The target is a YbaB/EbfC family DNA-binding protein from Pseudonocardiaceae. The site is a largely helical surface, with hydrophobic side chains bordered by polar and charged ones.

Target sequence: MTEQPQWLADLQRRGEEMVRQSRQAQEELAELAETAASADRMVTVTVGANGALRQLTIDDRAMRRSGAELAATITQLAGRAQAAAARRAVRVVEPFAGEEGMEFLRSQLPPEDDEDGGAEQGSARGRDRRDDDDDPPQSFLRPAH

The starting design is a 63-residue minibinder: PSFFEAFRAFMSGDLEAFERGLRRMAENGDYPSYLLLRVMAYRFRRILEEALEEEEEEEEEEQ

Structure prediction before any mutation:
């Protein structure tokens, strides 16, 4: 009979419960798809929760556009669909995260557009880098090299 | 490692495997799973820290 502290058994049980609940969130994320369409609906872009392109449709009538115009349209639709997918993905994670987790997630979202949102200028790296030790993906989880 | 393997590695203290999982998700552009895994790790770490403080208190009382 293994004699381990009760707190360790409780910790392991809570961890496995988190795994089980996260399976539901992962399934919802895998099924998530967002579609954006051009105003004339001749071009549509569909992306998944991770922003990956899943489908692109171009009506033959849209081939009257120049390649540059079509490329610009596709790029704009992809950005729109990706933004919508990100917002929905946050809502999928929200019930799982709790209040502490939601505060953490809000720190990962783009700031409001009221000001220039100086924080995302820091996404160019290097000058808005705070204490990397508190943000694992920036110092030791994402070494880039 | 898969998402679930990375989190279980984190729970067992295998930080290298956890970091590999996070990096793989970022490389694949799977940012929703990346964020979810980070939130899970953050919450689990807080629970672990509280449990370790309680364990230290119990040891002191036994002495």
């Amino acid at each position: 009979m293994t004699e381990q502290p009760q707190w360790l058994a409780d910790l392991q049980r809570r961890g496995e419960e988190m795994v089980r609940q996260s399976r539901q969130a992962q399934e919802e994320l895998a099924e998530l798809a967002e579609t954006a369409a051009s105003a004339d609906r001749m071009v549509t872009v569909t992306v998944g929760a991770n922003g990956a392109l899943r489908q692109l449709t171009i009506d033959d009538r849209a081939m009257r556009r120049s390649g540059a115009e079509l490329a610009a349209t596709i790029t704009q639709l992809a950005g729109r669909a990706q933004a919508a997918a990100a917002r929905r993905a946050v809502r999928v994670v929200e019930p799982f995260a709790g209040e502490e987790g939601m505060e953490f997630l809000r720190s990962q979202l783009p700031p409001e557009d009221d000001e220039d949102g100086g924080a995302e200028q820091g996404s160019a790296r290097g000058r808005d880098r705070r204490d990397d030790d508190d943000d694992p993906p920036q110092s030791f989880l994402r070494p880039a090299h | 490692p898969s998402f679930f393997e990375a989190f279980r590695a984190f729970m067992s203290g295998d930080l290298e495997a956890f970091e590999r999982g996070l990096r793989r998700m970022a490389e694949n552009g799977d940012y929703p799973s990346y964020l979810l895994l980070r939130v899970m790790a953050y919450r689990f770490r807080r629970i672990l820290e509280e449990a370790l403080e309680e364990e230290e208190e119990e040891e002191e009382e036994e002495q």

Binder helix 1 lies against the target from Gly15 to Gln26, while helix 3 spans target residues including Trp7, Leu11, Phe96 and Leu105. Nothing here is measured: every structure and outcome is a computed prediction. Each variant is built on the best design so far, the incumbent.

## Variant 1: positions 28 and 47

With p.Asn28Arg and p.Ile47Met, predicted affinity rises above that of the starting design. Methionine, in helix 3, covers target Leu11 and Arg14 as isoleucine does, and its flexible chain may fit them better. Binder positions 28 and 30 lose touch with target Asn50. The contacts don't clearly explain the gain, and both mutations carry forward.

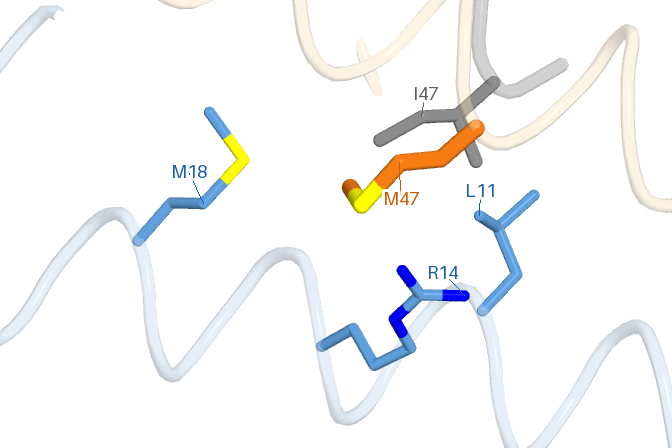
p.Ile47Met beside target Leu11, Arg14 and Met18, with the old side chain gray, the new one orange and target residues blue. These views use one predicted model apiece and draw its polar contacts as dashes; the text counts only contacts that most of the models share.

## Variant 2: positions 3, 11, 31 and 52

Our calculations indicate that p.Phe3Leu, p.Met11Leu, p.Tyr31Phe and p.Leu52Glu together strongly disfavor complex formation. No reliable bound structure emerges. One suspect is binder Glu52, a charge replacing the leucine that rests on target Trp7.

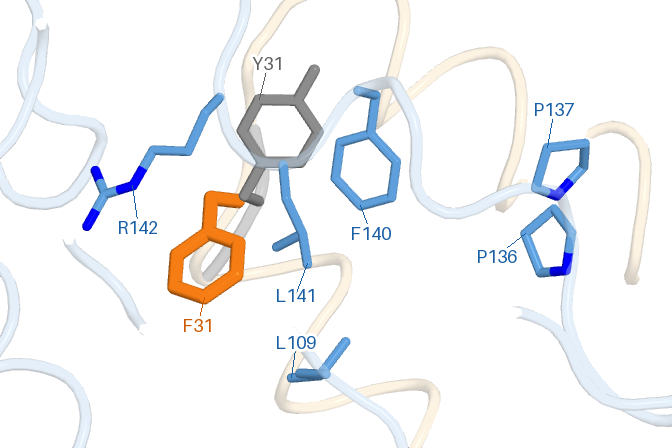
p.Tyr31Phe with target Leu109, Pro137 and Phe140.

## Variant 3: positions 8, 31, 36 and 48

All told, the variant with p.Arg8Ile, p.Tyr31Arg, p.Leu36Arg and p.Leu48Ala is predicted to bind far more weakly. Its placement is uncertain. Binder Leu36 normally sits against target Val93 and Phe96, where a charge would probably be costly. Removing the salt bridge from binder Arg8 to target Glu16 may also hurt.

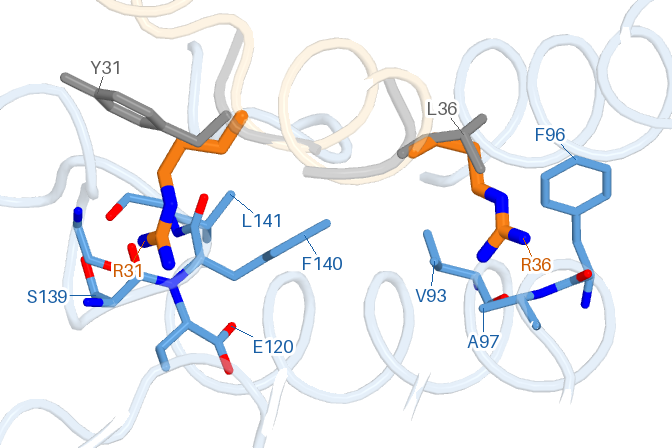
p.Leu36Arg and p.Tyr31Arg laid onto the incumbent's pose, with target Val93, Phe96 and Phe140.

## Variant 4: positions 26, 38, 42 and 43

Scored against the incumbent, the variant with p.Ala26Ser, p.Arg38Trp, p.Tyr42Pro and p.Arg43Tyr has far worse predicted binding. It finds no convincing seat. Proline removes a ring lying against target Glu100 and Phe104 and, lacking a backbone amide hydrogen, may disrupt binder helix 3.

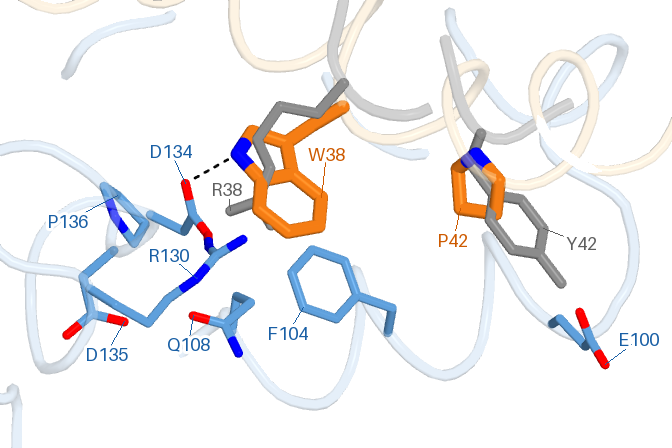
p.Arg38Trp and p.Tyr42Pro with target Glu100, Phe104 and Gln108.

## Variant 5: positions 35 and 39

With p.Leu35Ile and p.Val39Arg, predicted affinity sinks far below the incumbent's. Both original side chains press against target Leu105, whereas their replacements only graze the target. Binder Arg46 also loses its salt bridge to target Glu100. Arginine is probably too long and polar for valine's niche beside target Ala97 and Gly101.

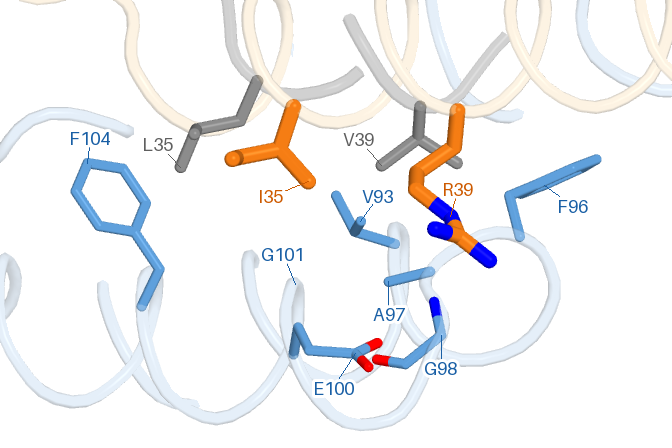
p.Val39Arg and p.Leu35Ile with target Val93, Phe96, Ala97 and Gly101.

## Variant 6: positions 4 and 31

Our calculations indicate that p.Phe4Val with p.Tyr31Arg favors complex formation. In helix 1, phenylalanine leans on polar target Arg23 and Gln26, while valine meets target Val19, plausibly a better hydrophobic match. Binder Arg31 brushes target Gln108, whereas tyrosine has no steady partner. Although binder Ser33 loses its hydrogen bond to target Gln26, both mutations are kept.

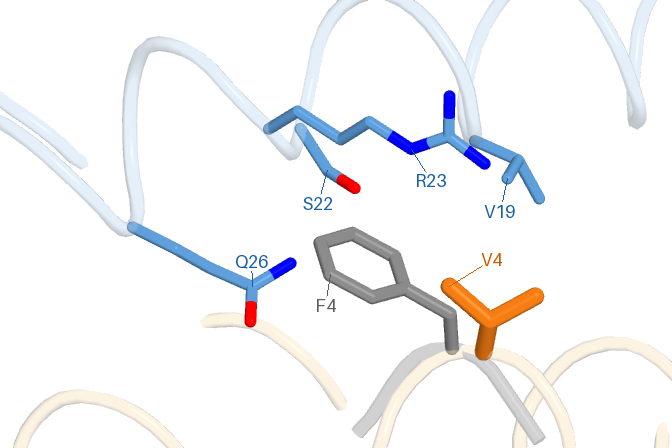
p.Phe4Val with target Val19, Arg23 and Gln26.

## Variant 7: positions 3, 4, 36 and 45

All told, p.Phe3Tyr, p.Val4Ile, p.Leu36Trp and p.Arg45Lys give much weaker modelled binding. Binder Tyr3 and Trp36 both form hydrogen bonds to target Ser22, but binder Pro32 leaves target Leu29, Ala49 and Asn50. The bulky tryptophan may lever the start of helix 3 away, outweighing the new bonds.

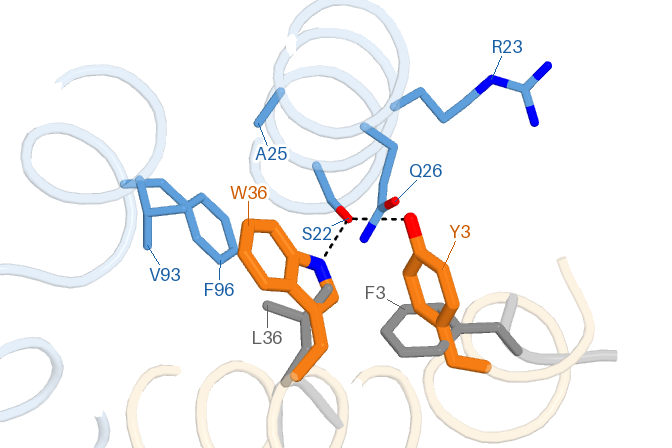
p.Leu36Trp and p.Phe3Tyr with target Ser22, Gln26 and Phe96, the old binder laid onto the new pose.

## Variant 8: positions 31 and 36

Set against the incumbent, p.Arg31Glu with p.Leu36Val is judged far worse in computed binding. No dependable complex appears. Valine may be too short to fill the space by target Val93 and Phe96, and the charge reversal near target Gln108 could add to the cost.

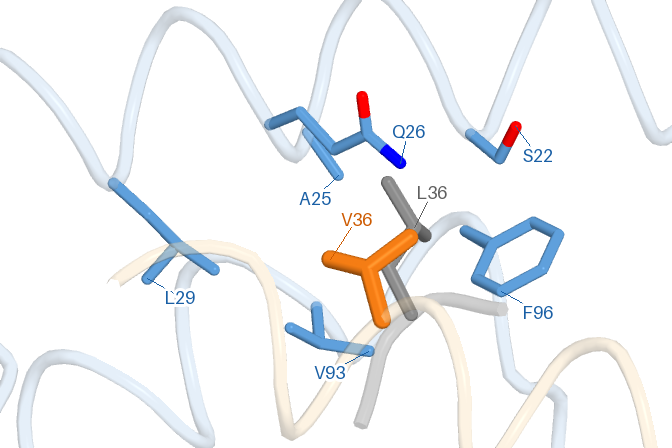
p.Leu36Val with target Leu29, Val93 and Phe96.

## Variant 9: positions 32 and 52

With p.Pro32Glu and p.Leu52Trp, expected affinity falls far below the incumbent's. Glutamate keeps target Leu29 and hydrogen-bonds to target Asn50, but gives up proline's contact with target Ala49. Tryptophan loses leucine's hold on target Trp7. Helix 3 may therefore be loosened toward both ends.

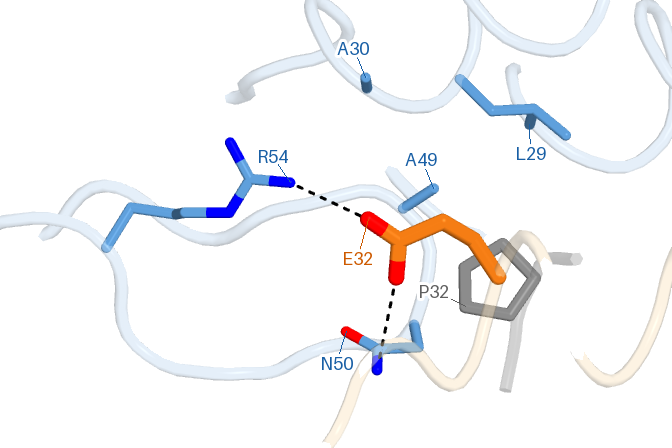
p.Pro32Glu with target Leu29, Ala49 and Asn50.

## Variant 10: positions 3, 43, 44 and 59

Our calculations indicate that p.Phe3Leu, p.Arg43Glu, p.Phe44Trp and p.Glu59Ala together favor complex formation. Tryptophan's larger ring system retains target Leu11 and Gly15 and adds Gln12. Binder Leu3 stays on target Gln26, and binder Glu43 on target Met18, though without arginine's hydrogen bond to the target backbone. Binder position 59 has no lasting contact either way. The tryptophan is a plausible contributor, but its effect isn't isolated. All four carry forward.

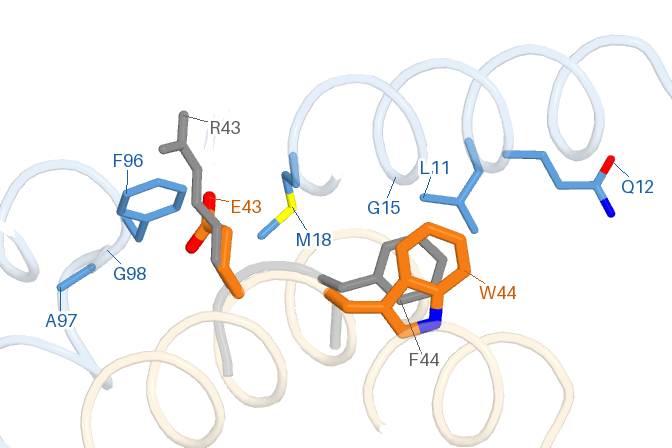
p.Arg43Glu and p.Phe44Trp with target Leu11, Gln12, Gly15 and Met18.

## Variant 11: positions 8 and 12

All told, the variant with p.Arg8Gln and p.Ser12Arg is predicted to bind about as well as the incumbent, which stays. Binder Arg8 pairs with target Glu16 but also sits near target Arg23, so glutamine may remove an attraction and a repulsion that roughly cancel. Neither residue at binder position 12 engages the target.

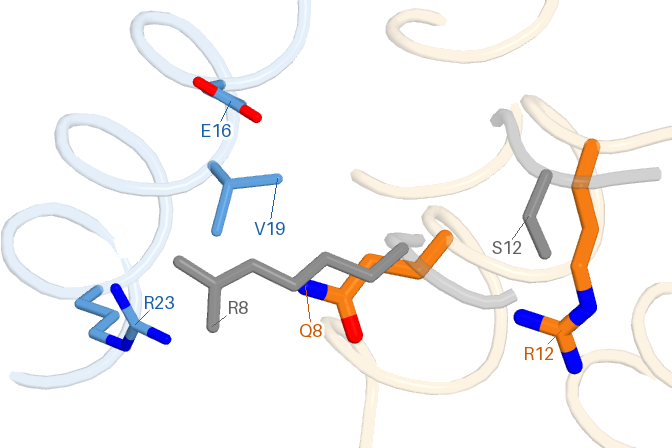
p.Arg8Gln and p.Ser12Arg with target Glu16, Val19 and Arg23.

## Variant 12: positions 36 and 55

Scored against the incumbent, p.Leu36Val with p.Glu55Ala has worse predicted binding. Valine keeps target Val93 but loses Phe96, the binder shifts, and its Leu35 comes off target Leu105. Alanine still touches target Trp7, making the shorter side chain at binder position 36 the likelier cause.

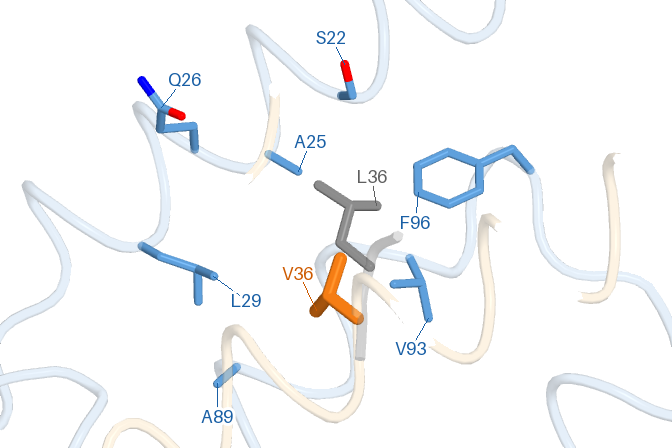
p.Leu36Val with target Ala25, Val93 and Phe96.

## Variant 13: positions 1, 30, 39 and 48

With p.Pro1Lys, p.Asp30Thr, p.Val39Leu and p.Leu48Ile, predicted affinity drops far below the incumbent's. The binder can't be placed reliably. Its Val39 nestles among target Val93, Phe96, Ala97, Gly101 and Leu105, where even one extra carbon may be too much, though the other mutations could contribute.

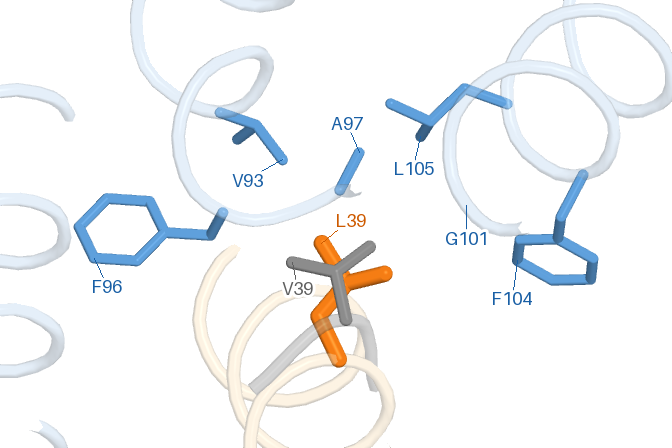
p.Val39Leu with target Val93, Phe96, Ala97, Gly101 and Leu105.

## Variant 14: positions 32 and 42

Our calculations indicate that p.Pro32Ala with p.Tyr42Met is roughly neutral toward complex formation. Alanine keeps target Leu29 but loses Ala49 and Ala89, perhaps offset by new hydrogen bonds from binder residues 30 to 32 to target Asn50. Methionine covers target Glu100 and Phe104 as tyrosine does. Neither mutation is kept.

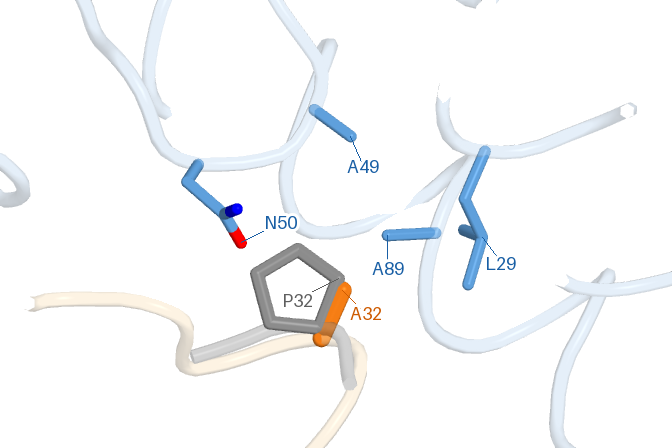
p.Pro32Ala with target Leu29, Ala49, Asn50 and Ala89.

## Variant 15: positions 8 and 55

All told, p.Arg8Gln and p.Glu55His leave modelled binding about the same, and the incumbent stands. Glutamine again gives up the salt bridge to target Glu16 at little apparent cost. Histidine, like glutamate, rests against target Trp7.

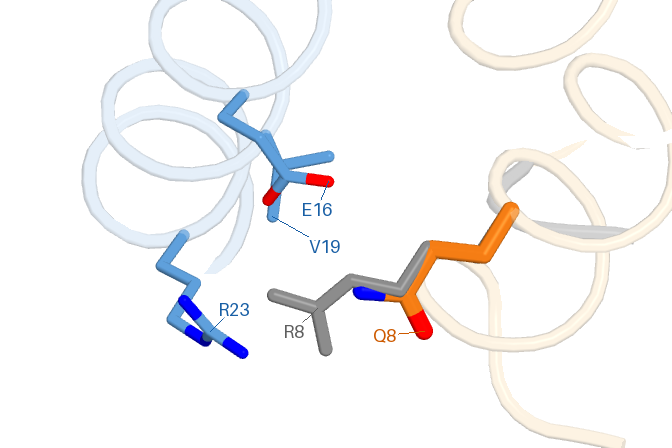
p.Arg8Gln with target Glu16, Val19 and Arg23.

## Variant 16: positions 36, 39, 40 and 55

Set against the incumbent, the variant with p.Leu36Val, p.Val39Ala, p.Met40Ser and p.Glu55His is judged far worse in computed binding. Binder Ala39 reaches only target Leu105, and binder Ser40 trades methionine's packing on target Met18 and Phe96 for a hydrogen bond to target Ser22. Shrinking three neighboring side chains probably hollows out the hydrophobic center.

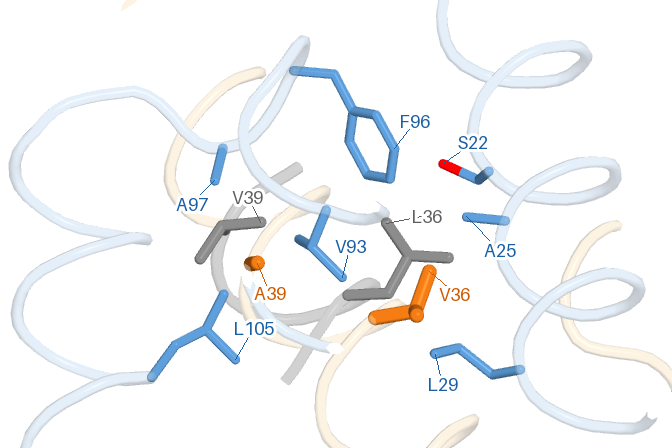
p.Val39Ala and p.Leu36Val with target Val93, Phe96 and Leu105.

## Variant 17: positions 35 and 42

With p.Leu35Met and p.Tyr42Met, predicted affinity stays about level with the incumbent's. Both methionines preserve the earlier contacts around target Phe104, and binder Met35 also reaches target Val90. Flexible hydrophobic chains seem tolerated here, but neither is adopted.

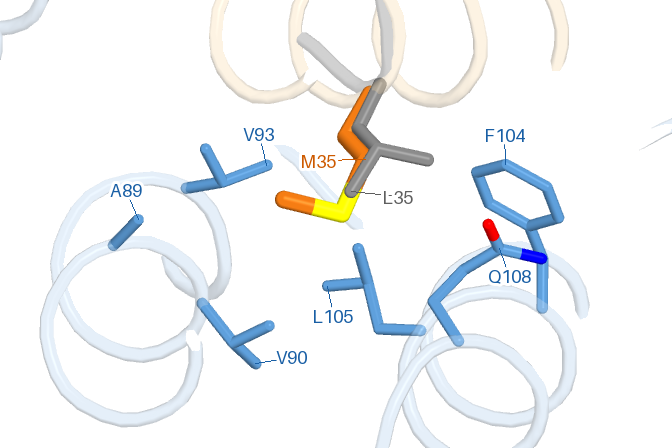
p.Leu35Met with target Val90, Phe104, Leu105 and Gln108.

## Variant 18: positions 36 and 51

Our calculations indicate that p.Leu36Pro with p.Ala51Leu strongly disfavors complex formation. No trustworthy arrangement results. Proline removes the leucine facing target Val93 and Phe96 and probably distorts helix 3, while binder Leu51 may crowd target Trp7.

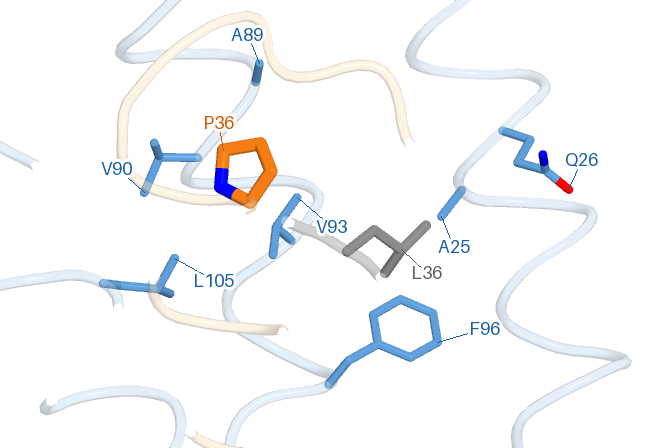
p.Leu36Pro laid onto the incumbent's pose, with target Val93, Phe96 and Leu105.

## Variant 19: positions 30, 35, 40 and 43

All told, the variant with p.Asp30Thr, p.Leu35Tyr, p.Met40Gly and p.Glu43Asn is expected to bind much more weakly. Its position on the target is unresolved. Glycine strips away the side chain covering target Met18, Ser22 and Phe96 and may destabilize the helix. Tyrosine may also be too bulky beside target Leu105.

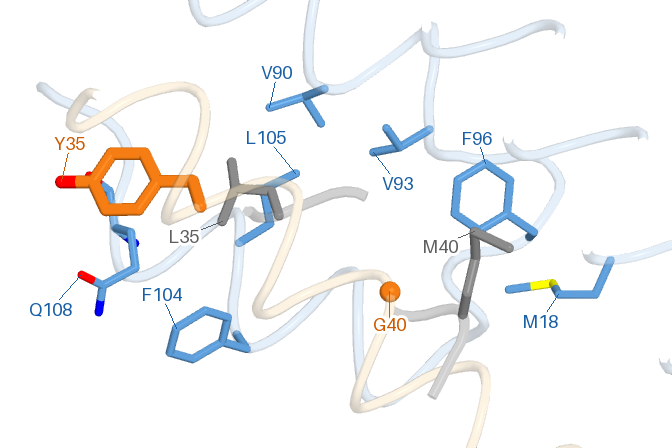
p.Leu35Tyr and p.Met40Gly with target Met18, Phe96, Phe104 and Leu105.

## The resulting design

Variant 10 is the best overall, with far better predicted binding than the start. It carries p.Phe3Leu, p.Phe4Val, p.Asn28Arg, p.Tyr31Arg, p.Arg43Glu, p.Phe44Trp, p.Ile47Met and p.Glu59Ala.

Final sequence: PSLVEAFRAFMSGDLEAFERGLRRMAERGDRPSYLLLRVMAYEWRRMLEEALEEEEEEAEEEQ

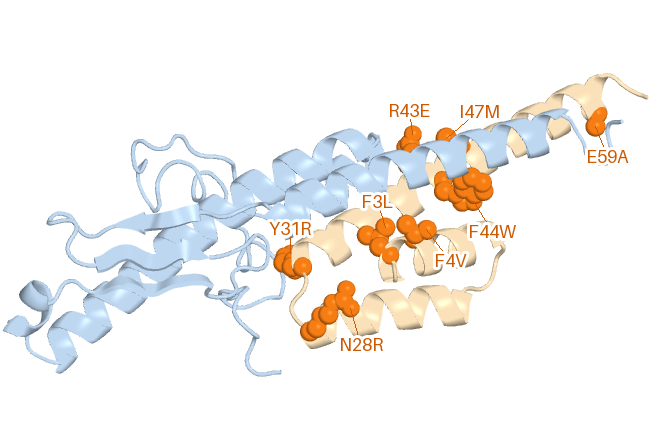
The final complex, with the target pale blue, the binder pale orange and side chains that differ from the start as orange spheres.

## What this target wants

The predictions favor an unbroken helix 3 with a closely fitted hydrophobic face. At its center, binder Leu36, Val39 and Met40 surround target Phe96. Binder Pro32 and Leu35 hold one end, Trp44, Met47 and Leu48 cover target Leu11, and binder Ala51 and Leu52 meet target Trp7. In helix 1, binder Val4 and Phe7 supply nonpolar partners for target Val19.

The binder's edges look more forgiving, accepting glutamine at 8, alanine at 32, methionine at 35 and 42, and histidine at 55. Because mutations come in groups, lessons about single positions remain inferences. Still, every variant altering binder position 36, 39 or 40 loses predicted affinity. The predictions argue against adding charge or changing size there, putting proline within the helix, or trading hydrophobic packing at the center for a hydrogen bond.